Biochemist: The target is an HTH asnC-type domain-containing protein from Sphingomonadales: MKLDRIDIKILRKLQTSGRISNVDLAEAVGLSASPCLARIKKLEAAGIVIGYNAHFDLAKLGDFVTAYVQVILKNHRRAEAERFERAVLRIAEVVEFHMVNGKFDYLVKIVAQGYDGPARILEQIWQADLGIQSYSIFIVSSTPIRNSSLPLSD

The starting design is a 92-residue minibinder: GTTVDFLFTDEGVARQVARYARREARKLREAVGGRVSVALITLPPAGGRPRFKVRIALGPPADERQRKAQYAMLRSVLTYALRAIKEHFARQ

In silico complex, binder last:
Amino acid sequence: MKLDRIDIKILRKLQTSGRISNVDLAEAVGLSASPCLARIKKLEAAGIVIGYNAHFDLAKLGDFVTAYVQVILKNHRRAEAERFERAVLRIAEVVEFHMVNGKFDYLVKIVAQGYDGPARILEQIWQADLGIQSYSIFIVSSTPIRNSSLPLSD
Amino acid sequence: GTTVDFLFTDEGVARQVARYARREARKLREAVGGRVSVALITLPPAGGRPRFKVRIALGPPADERQRKAQYAMLRSVLTYALRAIKEHFARQ
Repeated sequence: MKLDRIDIKILRKLQTSGRISNVDLAEAVGLSASPCLARIKKLEAAGIVIGYNAHFDLAKLGDFVTAYVQVILKNHRRAEAERFERAVLRIAEVVEFHMVNGKFDYLVKIVAQGYDGPARILEQIWQADLGIQSYSIFIVSSTPIRNSSLPLSD
Repeated sequence: GTTVDFLFTDEGVARQVARYARREARKLREAVGGRVSVALITLPPAGGRPRFKVRIALGPPADERQRKAQYAMLRSVLTYALRAIKEHFARQ
């Protein structure tokens, strides 16, 4: 699917105003309501827009802690990697999970409530005996940029 | 064995966590035995900021008692580290 300038404008506006009405979105991008809706449906059908989500200030919801974990596996055989990946994917508090290039194999983002939260999640991973050689834990102290828009260009 | 690293940008917090981890490592060795070591490592600065690492190295557990004690120790140290970091930034 090729994206034109109007499609990019729609995507830009949706990034900052996910609950915007079709009428208001159409006005913002210079369309009438029907063509705007058609474009949005095409973007959704193509899998370019995969969902709409609320963003939260976690500090107002509770004592949440965010941690990043770099993981190195002992054995890089595909079967061992898949076993690790499947186990991590079952953990609700893992909100981002990446296989990466470099000095470690995976980058995992954990968001959990309470001082004990990230520790409890990491204990689950450890108890599953997933062939982990090492992991490095980075605790987030601040988030200067939150909910940033993608740098989309027309 | 397995290695767990905790990363910090404040030397005081890192030392506080290392001291706690060493006490927990001693408790683990006294209760169930096995090899555990704790090191405080000063890393080269990155972006002009100091960096520190508390490394816990665990030998392979000999039995389930040691394995469970290792998990309990790691959970305790992580919880302590989180509190220490939060208290540090509350004072800034």

Where do they meet?

Structural biologist: The binder's first strand pairs with the target strand running from Gln133 to Ile137, through backbone hydrogen bonds. Its second helix lies across neighbouring target residues, including Tyr115, Pro118, Ala119, Glu123 and Trp126, and reaches Ile139 and Ser141. Every structure and binding effect here is computed, not measured.

Biochemist: Would you rate L7R as positive, negative or null for affinity?

Structural biologist: Null, the prediction says. In the binder's first strand, Leu7 rests against target Ser136 and Phe138 and pairs its backbone with Ile137. Arginine keeps the pairing and the Phe138 contact, and hydrogen-bonds to Ser136. That bond may only replace one with water. The starting design remains the current lead.

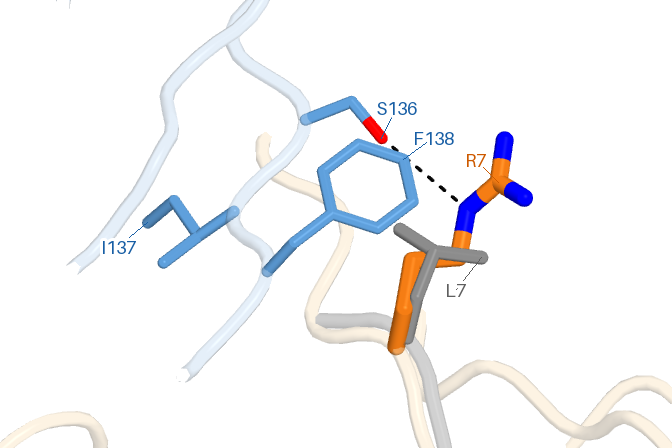
L7R beside target Ser136, Ile137 and Phe138, with the old side chain gray, the new one orange and target residues blue. Dashes in these pictures mark polar contacts in a single prediction; the text follows the consensus of the predictions, so the two can differ.

Biochemist: In short, what is the expected effect of D5N/R75P?

Structural biologist: It is expected to enhance binding. Binder Asn5 keeps the strand pairing of Asp5 and adds hydrogen bonds to target Ser136 and the Tyr135 backbone; an amide can donate where a carboxylate cannot. In the second helix, Arg75 forms salt bridges with target Asp116 and Glu123 but sits near the positive Arg120. Proline gives up both attraction and repulsion, and lies against target Ala119, Glu123 and Trp126.

Binder Arg67 also reaches target Asp129, while binder Tyr71 loses its bond to the Trp126 backbone and its contact with Gln127. Neither substitution can take the credit alone, and both enter the current lead.

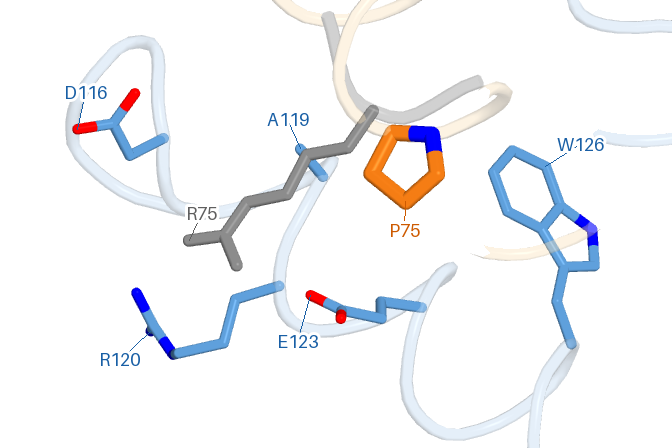
R75P with target Asp116, Ala119, Arg120, Glu123 and Trp126.

Biochemist: Does binding rise after V4Y?

Structural biologist: No, predicted binding falls sharply. Binder Val4 sits in the pairing strand, against target Tyr135. Tyrosine cannot be placed reliably in the prediction, so its contacts are unknown. My inference is that a space suited to a compact, branched side chain cannot take the large ring. Val4 stays.

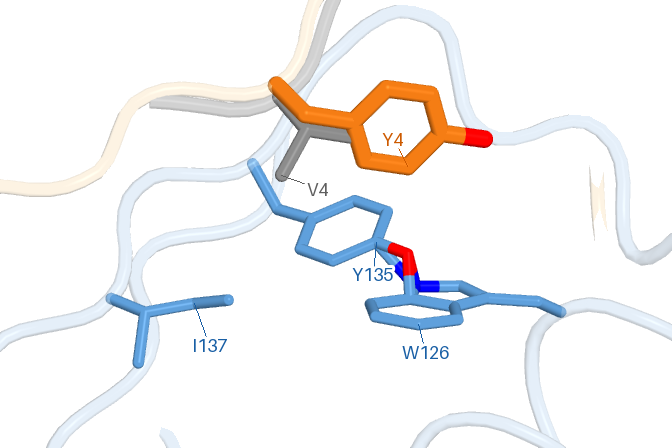
V4Y with target Trp126, Tyr135 and Ile137.

Biochemist: Is the L7H mutant predicted to strengthen or weaken binding?

Structural biologist: It is predicted to strengthen it. Like leucine, binder His7 pairs with the backbone of target Ile137 and leans on Phe138. Elsewhere, binder Phe89 loses touch with target Ser141. The contacts don't explain the gain, though a flat ring may fit Phe138 better. L7H joins the current lead.

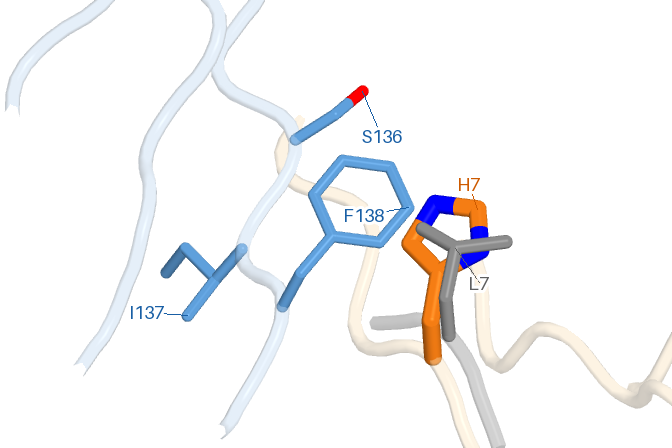
L7H with target Ser136, Ile137 and Phe138.

Biochemist: Does T2S disrupt association with the target?

Structural biologist: Yes, modelled association weakens. Near the start of the binder's strand, Thr2 hydrogen-bonds to the backbone of target Ile132 and touches Tyr135. Serine keeps the bond but contacts Trp126 instead of Tyr135, suggesting that threonine's methyl group helps it fit. Binder Lys86 gains a salt bridge to target Asp63 and Phe89 regains Ser141, without making up the loss. Thr2 stays.

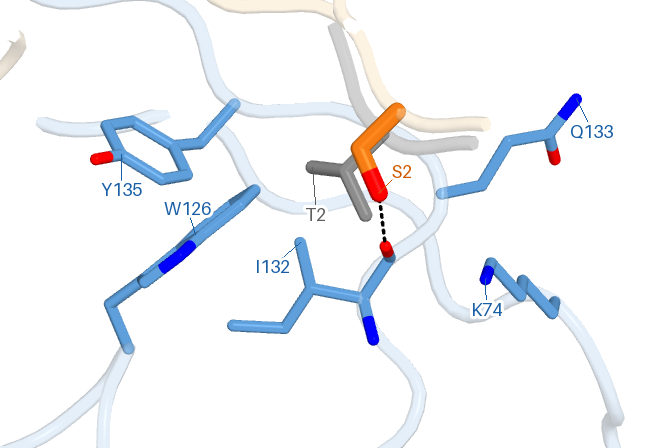
T2S with target Lys74, Trp126, Ile132, Gln133 and Tyr135.

Biochemist: What is the predicted binding consequence of R67K/K86M?

Structural biologist: None. Both sit in the binder's second helix. Lys67 preserves arginine's salt bridge to target Asp129, though with less packing. Met86 stays against target Tyr115 but lacks lysine's hydrogen bond to it. Binder Asn5 and Phe89 pick up target Ser134 and Ser141, while Leu78 loses target Pro118. These small changes may cancel, and the current lead stands.

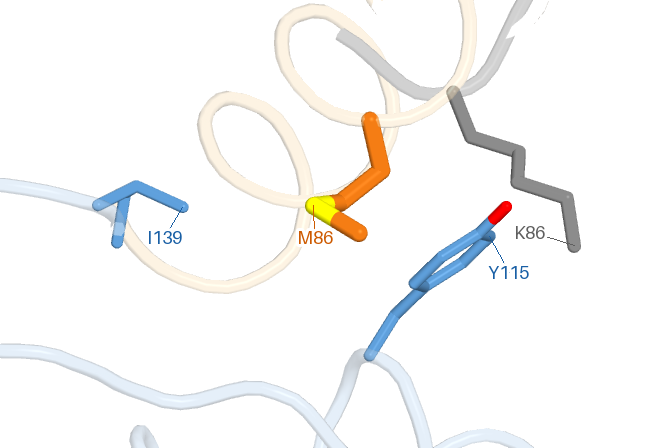
K86M with target Tyr115 and Ile139.

Biochemist: How do you rate T2W/P75W for affinity?

Structural biologist: Negative, by the prediction. Binder Trp2 spreads over target Trp126, Gln133 and Tyr135 but loses threonine's bond to the Ile132 backbone. Trp75 contacts target Ala119, Arg120 and Glu123, where proline in the current lead meets only Glu123. Binder Thr3 and Asn5 gain bonds to target Ser134, and Lys86 bridges to target Asp63. The lost bond or the added bulk could outweigh all this, but the effects can't be separated. Neither substitution is kept.

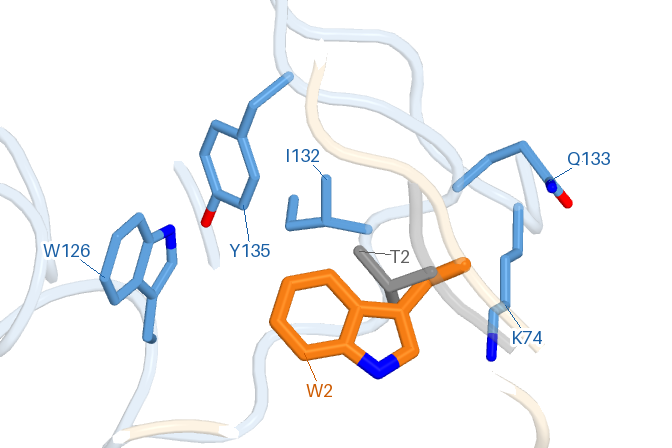
T2W with target Lys74, Trp126, Ile132, Gln133 and Tyr135.

Biochemist: Briefly, what should I expect from N5M/L58H?

Structural biologist: It is expected to diminish binding. Binder Met5 retains the strand pairing and touches target Ser136, but lacks asparagine's additional hydrogen bonds to Ser136 and the Tyr135 backbone. Binder Thr2 also slips off Tyr135. Position 58, in the binder's third strand, makes no lasting target contact with either side chain. The missing bonds are a plausible cause, but His58 might disturb the binder's own fold. Both are set aside.

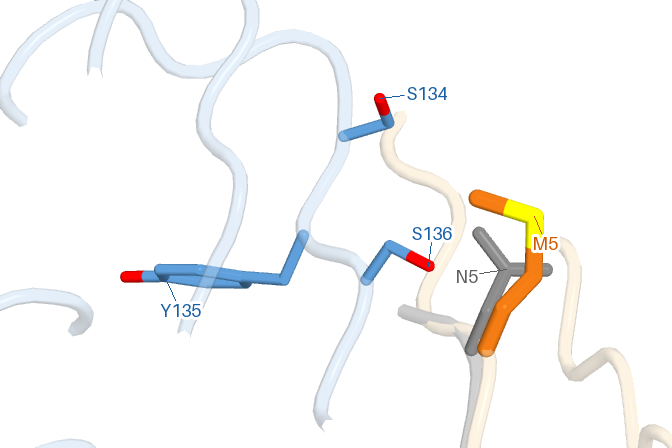
N5M with target Ser134, Tyr135 and Ser136.

Biochemist: Does binding go up with Y71H/P75R?

Structural biologist: No, computed binding stays about flat. Binder His71 lies against target Trp126, as tyrosine does. Arg75 adds a salt bridge to proline's contact with target Glu123 and extends to Ala119 and Arg120. Binder Leu78 trades target Pro118 for Ile137, among other small shifts. Arginine therefore seems acceptable here, at least alongside His71, which cautions against crediting proline for the earlier gain. The current lead is unchanged.

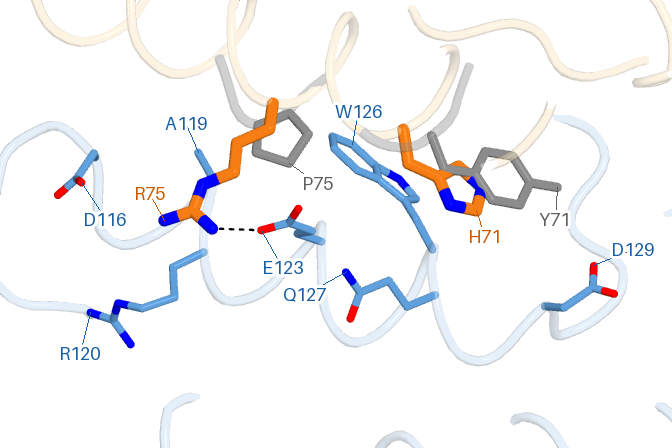
Y71H/P75R with target Asp116, Ala119, Arg120, Glu123, Trp126, Gln127 and Asp129.

Biochemist: Does H7F strengthen or weaken binding?

Structural biologist: Neither; predicted binding stays about the same. Binder Phe7 contacts target Ser136 and Phe138, although histidine's backbone bond with Ile137 drops out. Since phenylalanine matches histidine, while arginine only matches leucine, I infer that an aromatic ring suits this spot beside Phe138. His7 stays.

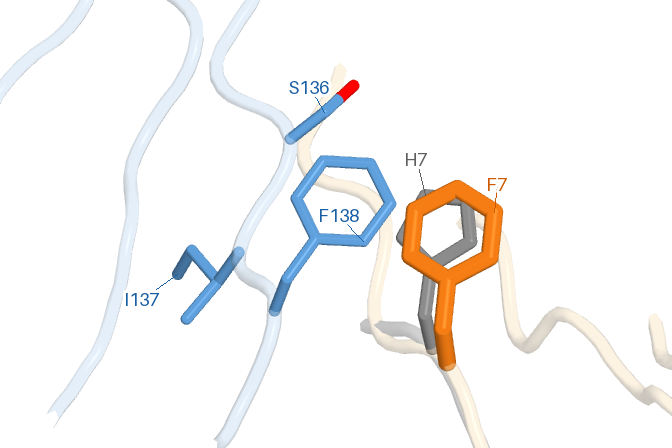
H7F with target Ser136, Ile137 and Phe138.

Biochemist: Does T79Y disrupt association?

Structural biologist: No, modelled association is essentially unaffected. Thr79, in the binder's second helix, only grazes target Tyr115, Asp116 and Ala119. Tyrosine settles against Tyr115 and Asp116, and binder Asn5 and Phe89 pick up target Ser134 and Ser141. Why the added contact brings no benefit is unclear. The current lead keeps Thr79.

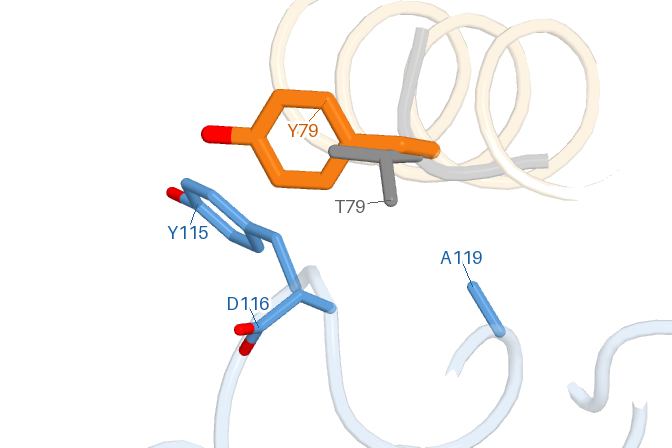
T79Y with target Tyr115, Asp116 and Ala119.

Biochemist: Give me a verdict on the computed effect of R49I.

Structural biologist: None. Arg49 lies in a binder loop and just brushes target Ser141, while isoleucine makes no consistent contact. The position is probably too peripheral for its charge to matter much, and the substitution is not carried forward.

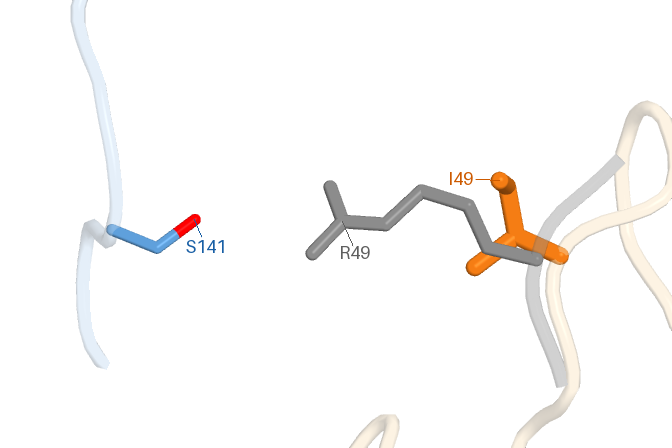
R49I with target Ser141.

Biochemist: Is T2R positive, negative or null for affinity?

Structural biologist: Strongly negative, as predicted. Binder Arg2 touches target Trp126 and forms a salt bridge with Asp129, but brings its charge close to target Lys74. Threonine's Ile132 bond and Tyr135 contact disappear. Binder Asn5 also loses its extra bond to the Tyr135 backbone, and Leu82 leaves target Tyr115. Repulsion and a poorly seated strand probably outweigh the salt bridge. Thr2 stays.

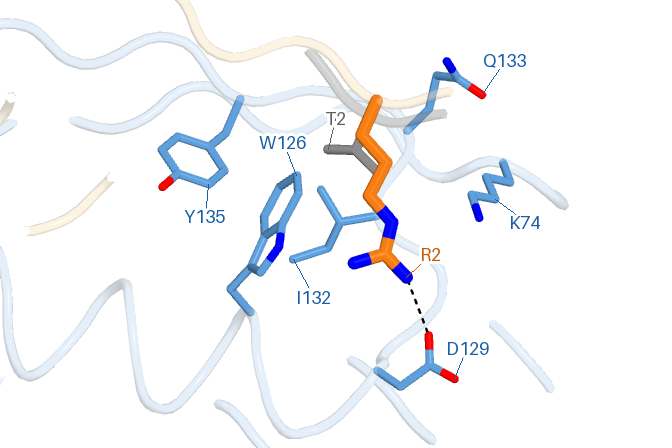
T2R with target Lys74, Trp126, Asp129, Ile132, Gln133 and Tyr135.

Biochemist: What is the short answer on L82K?

Structural biologist: It is expected to diminish binding. Leu82, in the binder's second helix, sits among target Tyr115, Pro118 and Ile139. Lysine instead touches target Val65, bridges to Asp63 and bonds to the Phe64 backbone. Along the helix, binder Pro75 shifts from target Glu123 to Leu122, Leu78 loses target Ala119, and Lys86 loses Tyr115. The charge seems to find partners at the expense of nonpolar packing, and lysine is not kept.

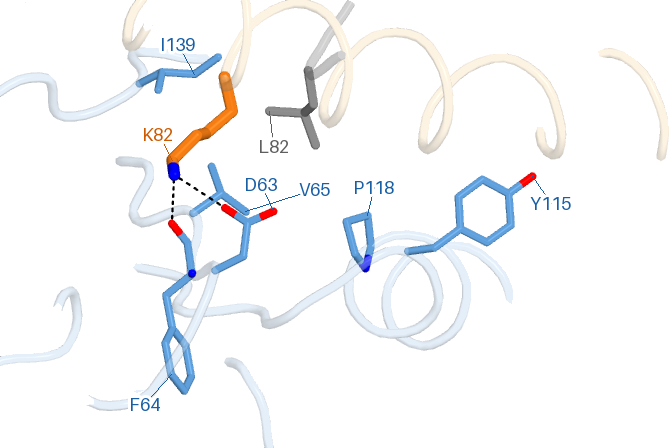
L82K with target Asp63, Phe64, Val65, Tyr115, Pro118 and Ile139.

Biochemist: Does binding rise after P75M?

Structural biologist: No, it is predicted to fall. Binder Met75 keeps proline's contact with target Glu123 and adds Ala119, and Phe89 regains target Ser141, so the contacts don't account for the decline. Length alone is an unlikely reason, since arginine is tolerated here in the Y71H/P75R mutant. Pro75 stays.

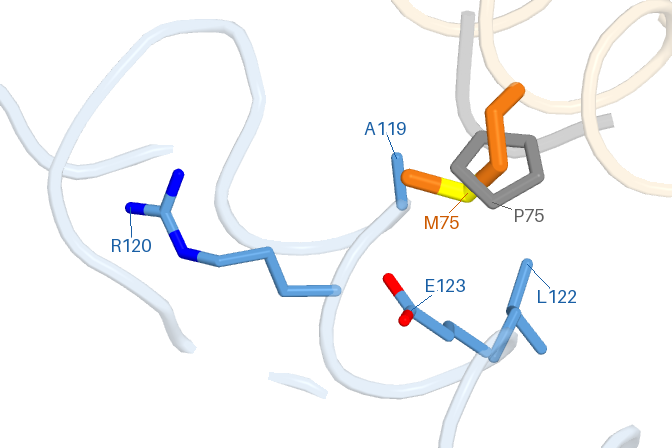
P75M with target Ala119, Arg120, Leu122 and Glu123.

Biochemist: Is the L82T mutant predicted to bind more strongly or more weakly?

Structural biologist: More strongly, in the prediction. Binder Thr82 keeps target Tyr115 and exchanges leucine's Pro118 and Ile139 contacts for target Val65. Binder Leu78 now reaches target Trp126 and Ile137, and Asn5 bonds to target Ser134. A smaller, uncharged side chain may let the neighbouring helix surface settle more snugly. L82T enters the current lead.

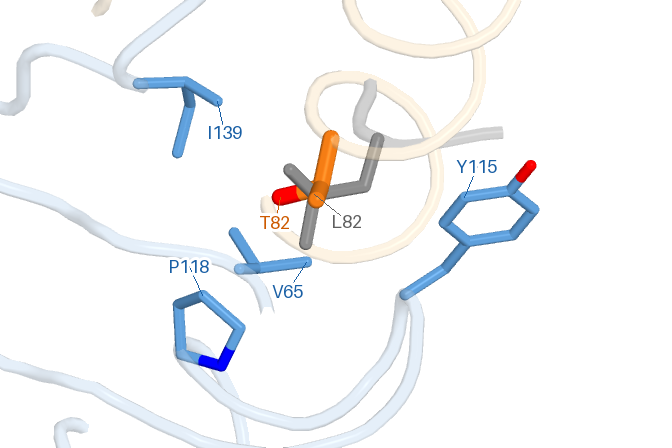
L82T with target Val65, Tyr115, Pro118 and Ile139.

Biochemist: Does Y71L disrupt the binder's association?

Structural biologist: No, computed association is about the same. Binder Leu71 covers target Trp126, as tyrosine does, and also meets Gln127. An aromatic ring appears unnecessary here as long as something rests on that tryptophan. The current lead retains Tyr71.

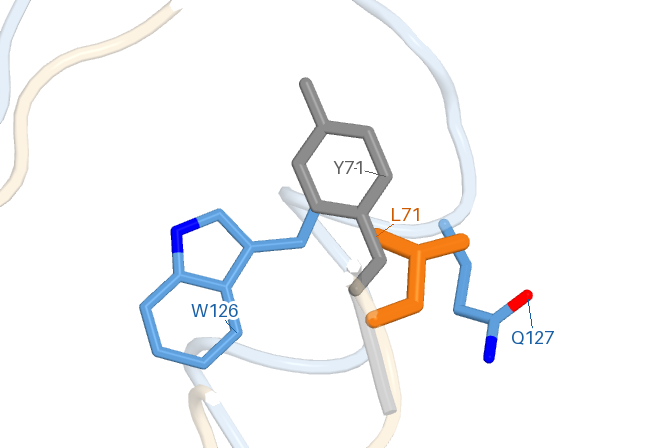
Y71L with target Trp126 and Gln127.

Biochemist: Which design comes out best overall?

Structural biologist: The D5N/L7H/R75P/L82T mutant, which is predicted to bind far better than the start and has a confidently modelled interface: GTTVNFHFTDEGVARQVARYARREARKLREAVGGRVSVALITLPPAGGRPRFKVRIALGPPADERQRKAQYAMLPSVLTYATRAIKEHFARQ

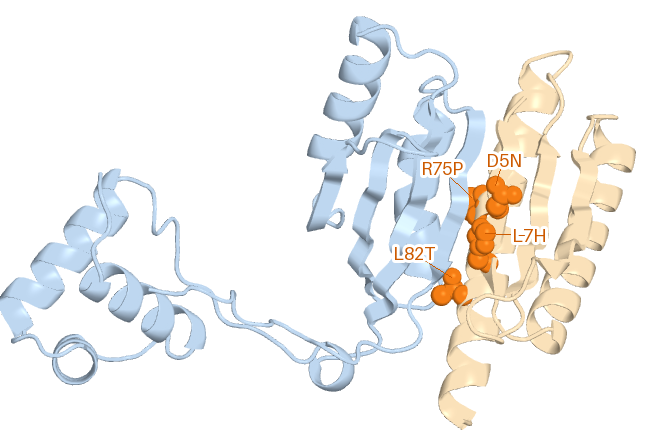
The whole final complex, with the target pale blue, the binder pale orange and the side chains that differ from the start as orange spheres.

Biochemist: So what does this target want from a binder?

Structural biologist: The predictions favor a strand paired with target Gln133, Tyr135 and Ile137. On that binder strand, they favor Thr2, which both bonds to target Ile132 and touches Tyr135, a compact Val4, and a ring at position 7 beside target Phe138. Asn5 offers extra hydrogen bonds, although no mutant isolates its contribution.

On the binder's helix, they favor nonpolar surface from positions 71, 74 and 78 around target Trp126, and a small, neutral threonine at 82 against target Val65 and Tyr115. Proline does better than methionine at 75, while positions 49, 67, 79 and 86 tolerate the substitutions tried.

They disfavor tyrosine at binder position 4, lysine at 82, and replacing Thr2, especially with a positive charge near target Lys74. Added bulk or a new salt bridge does not by itself improve predicted binding; preserving the strand's hydrogen bonds and the helix's close fit appears to matter more.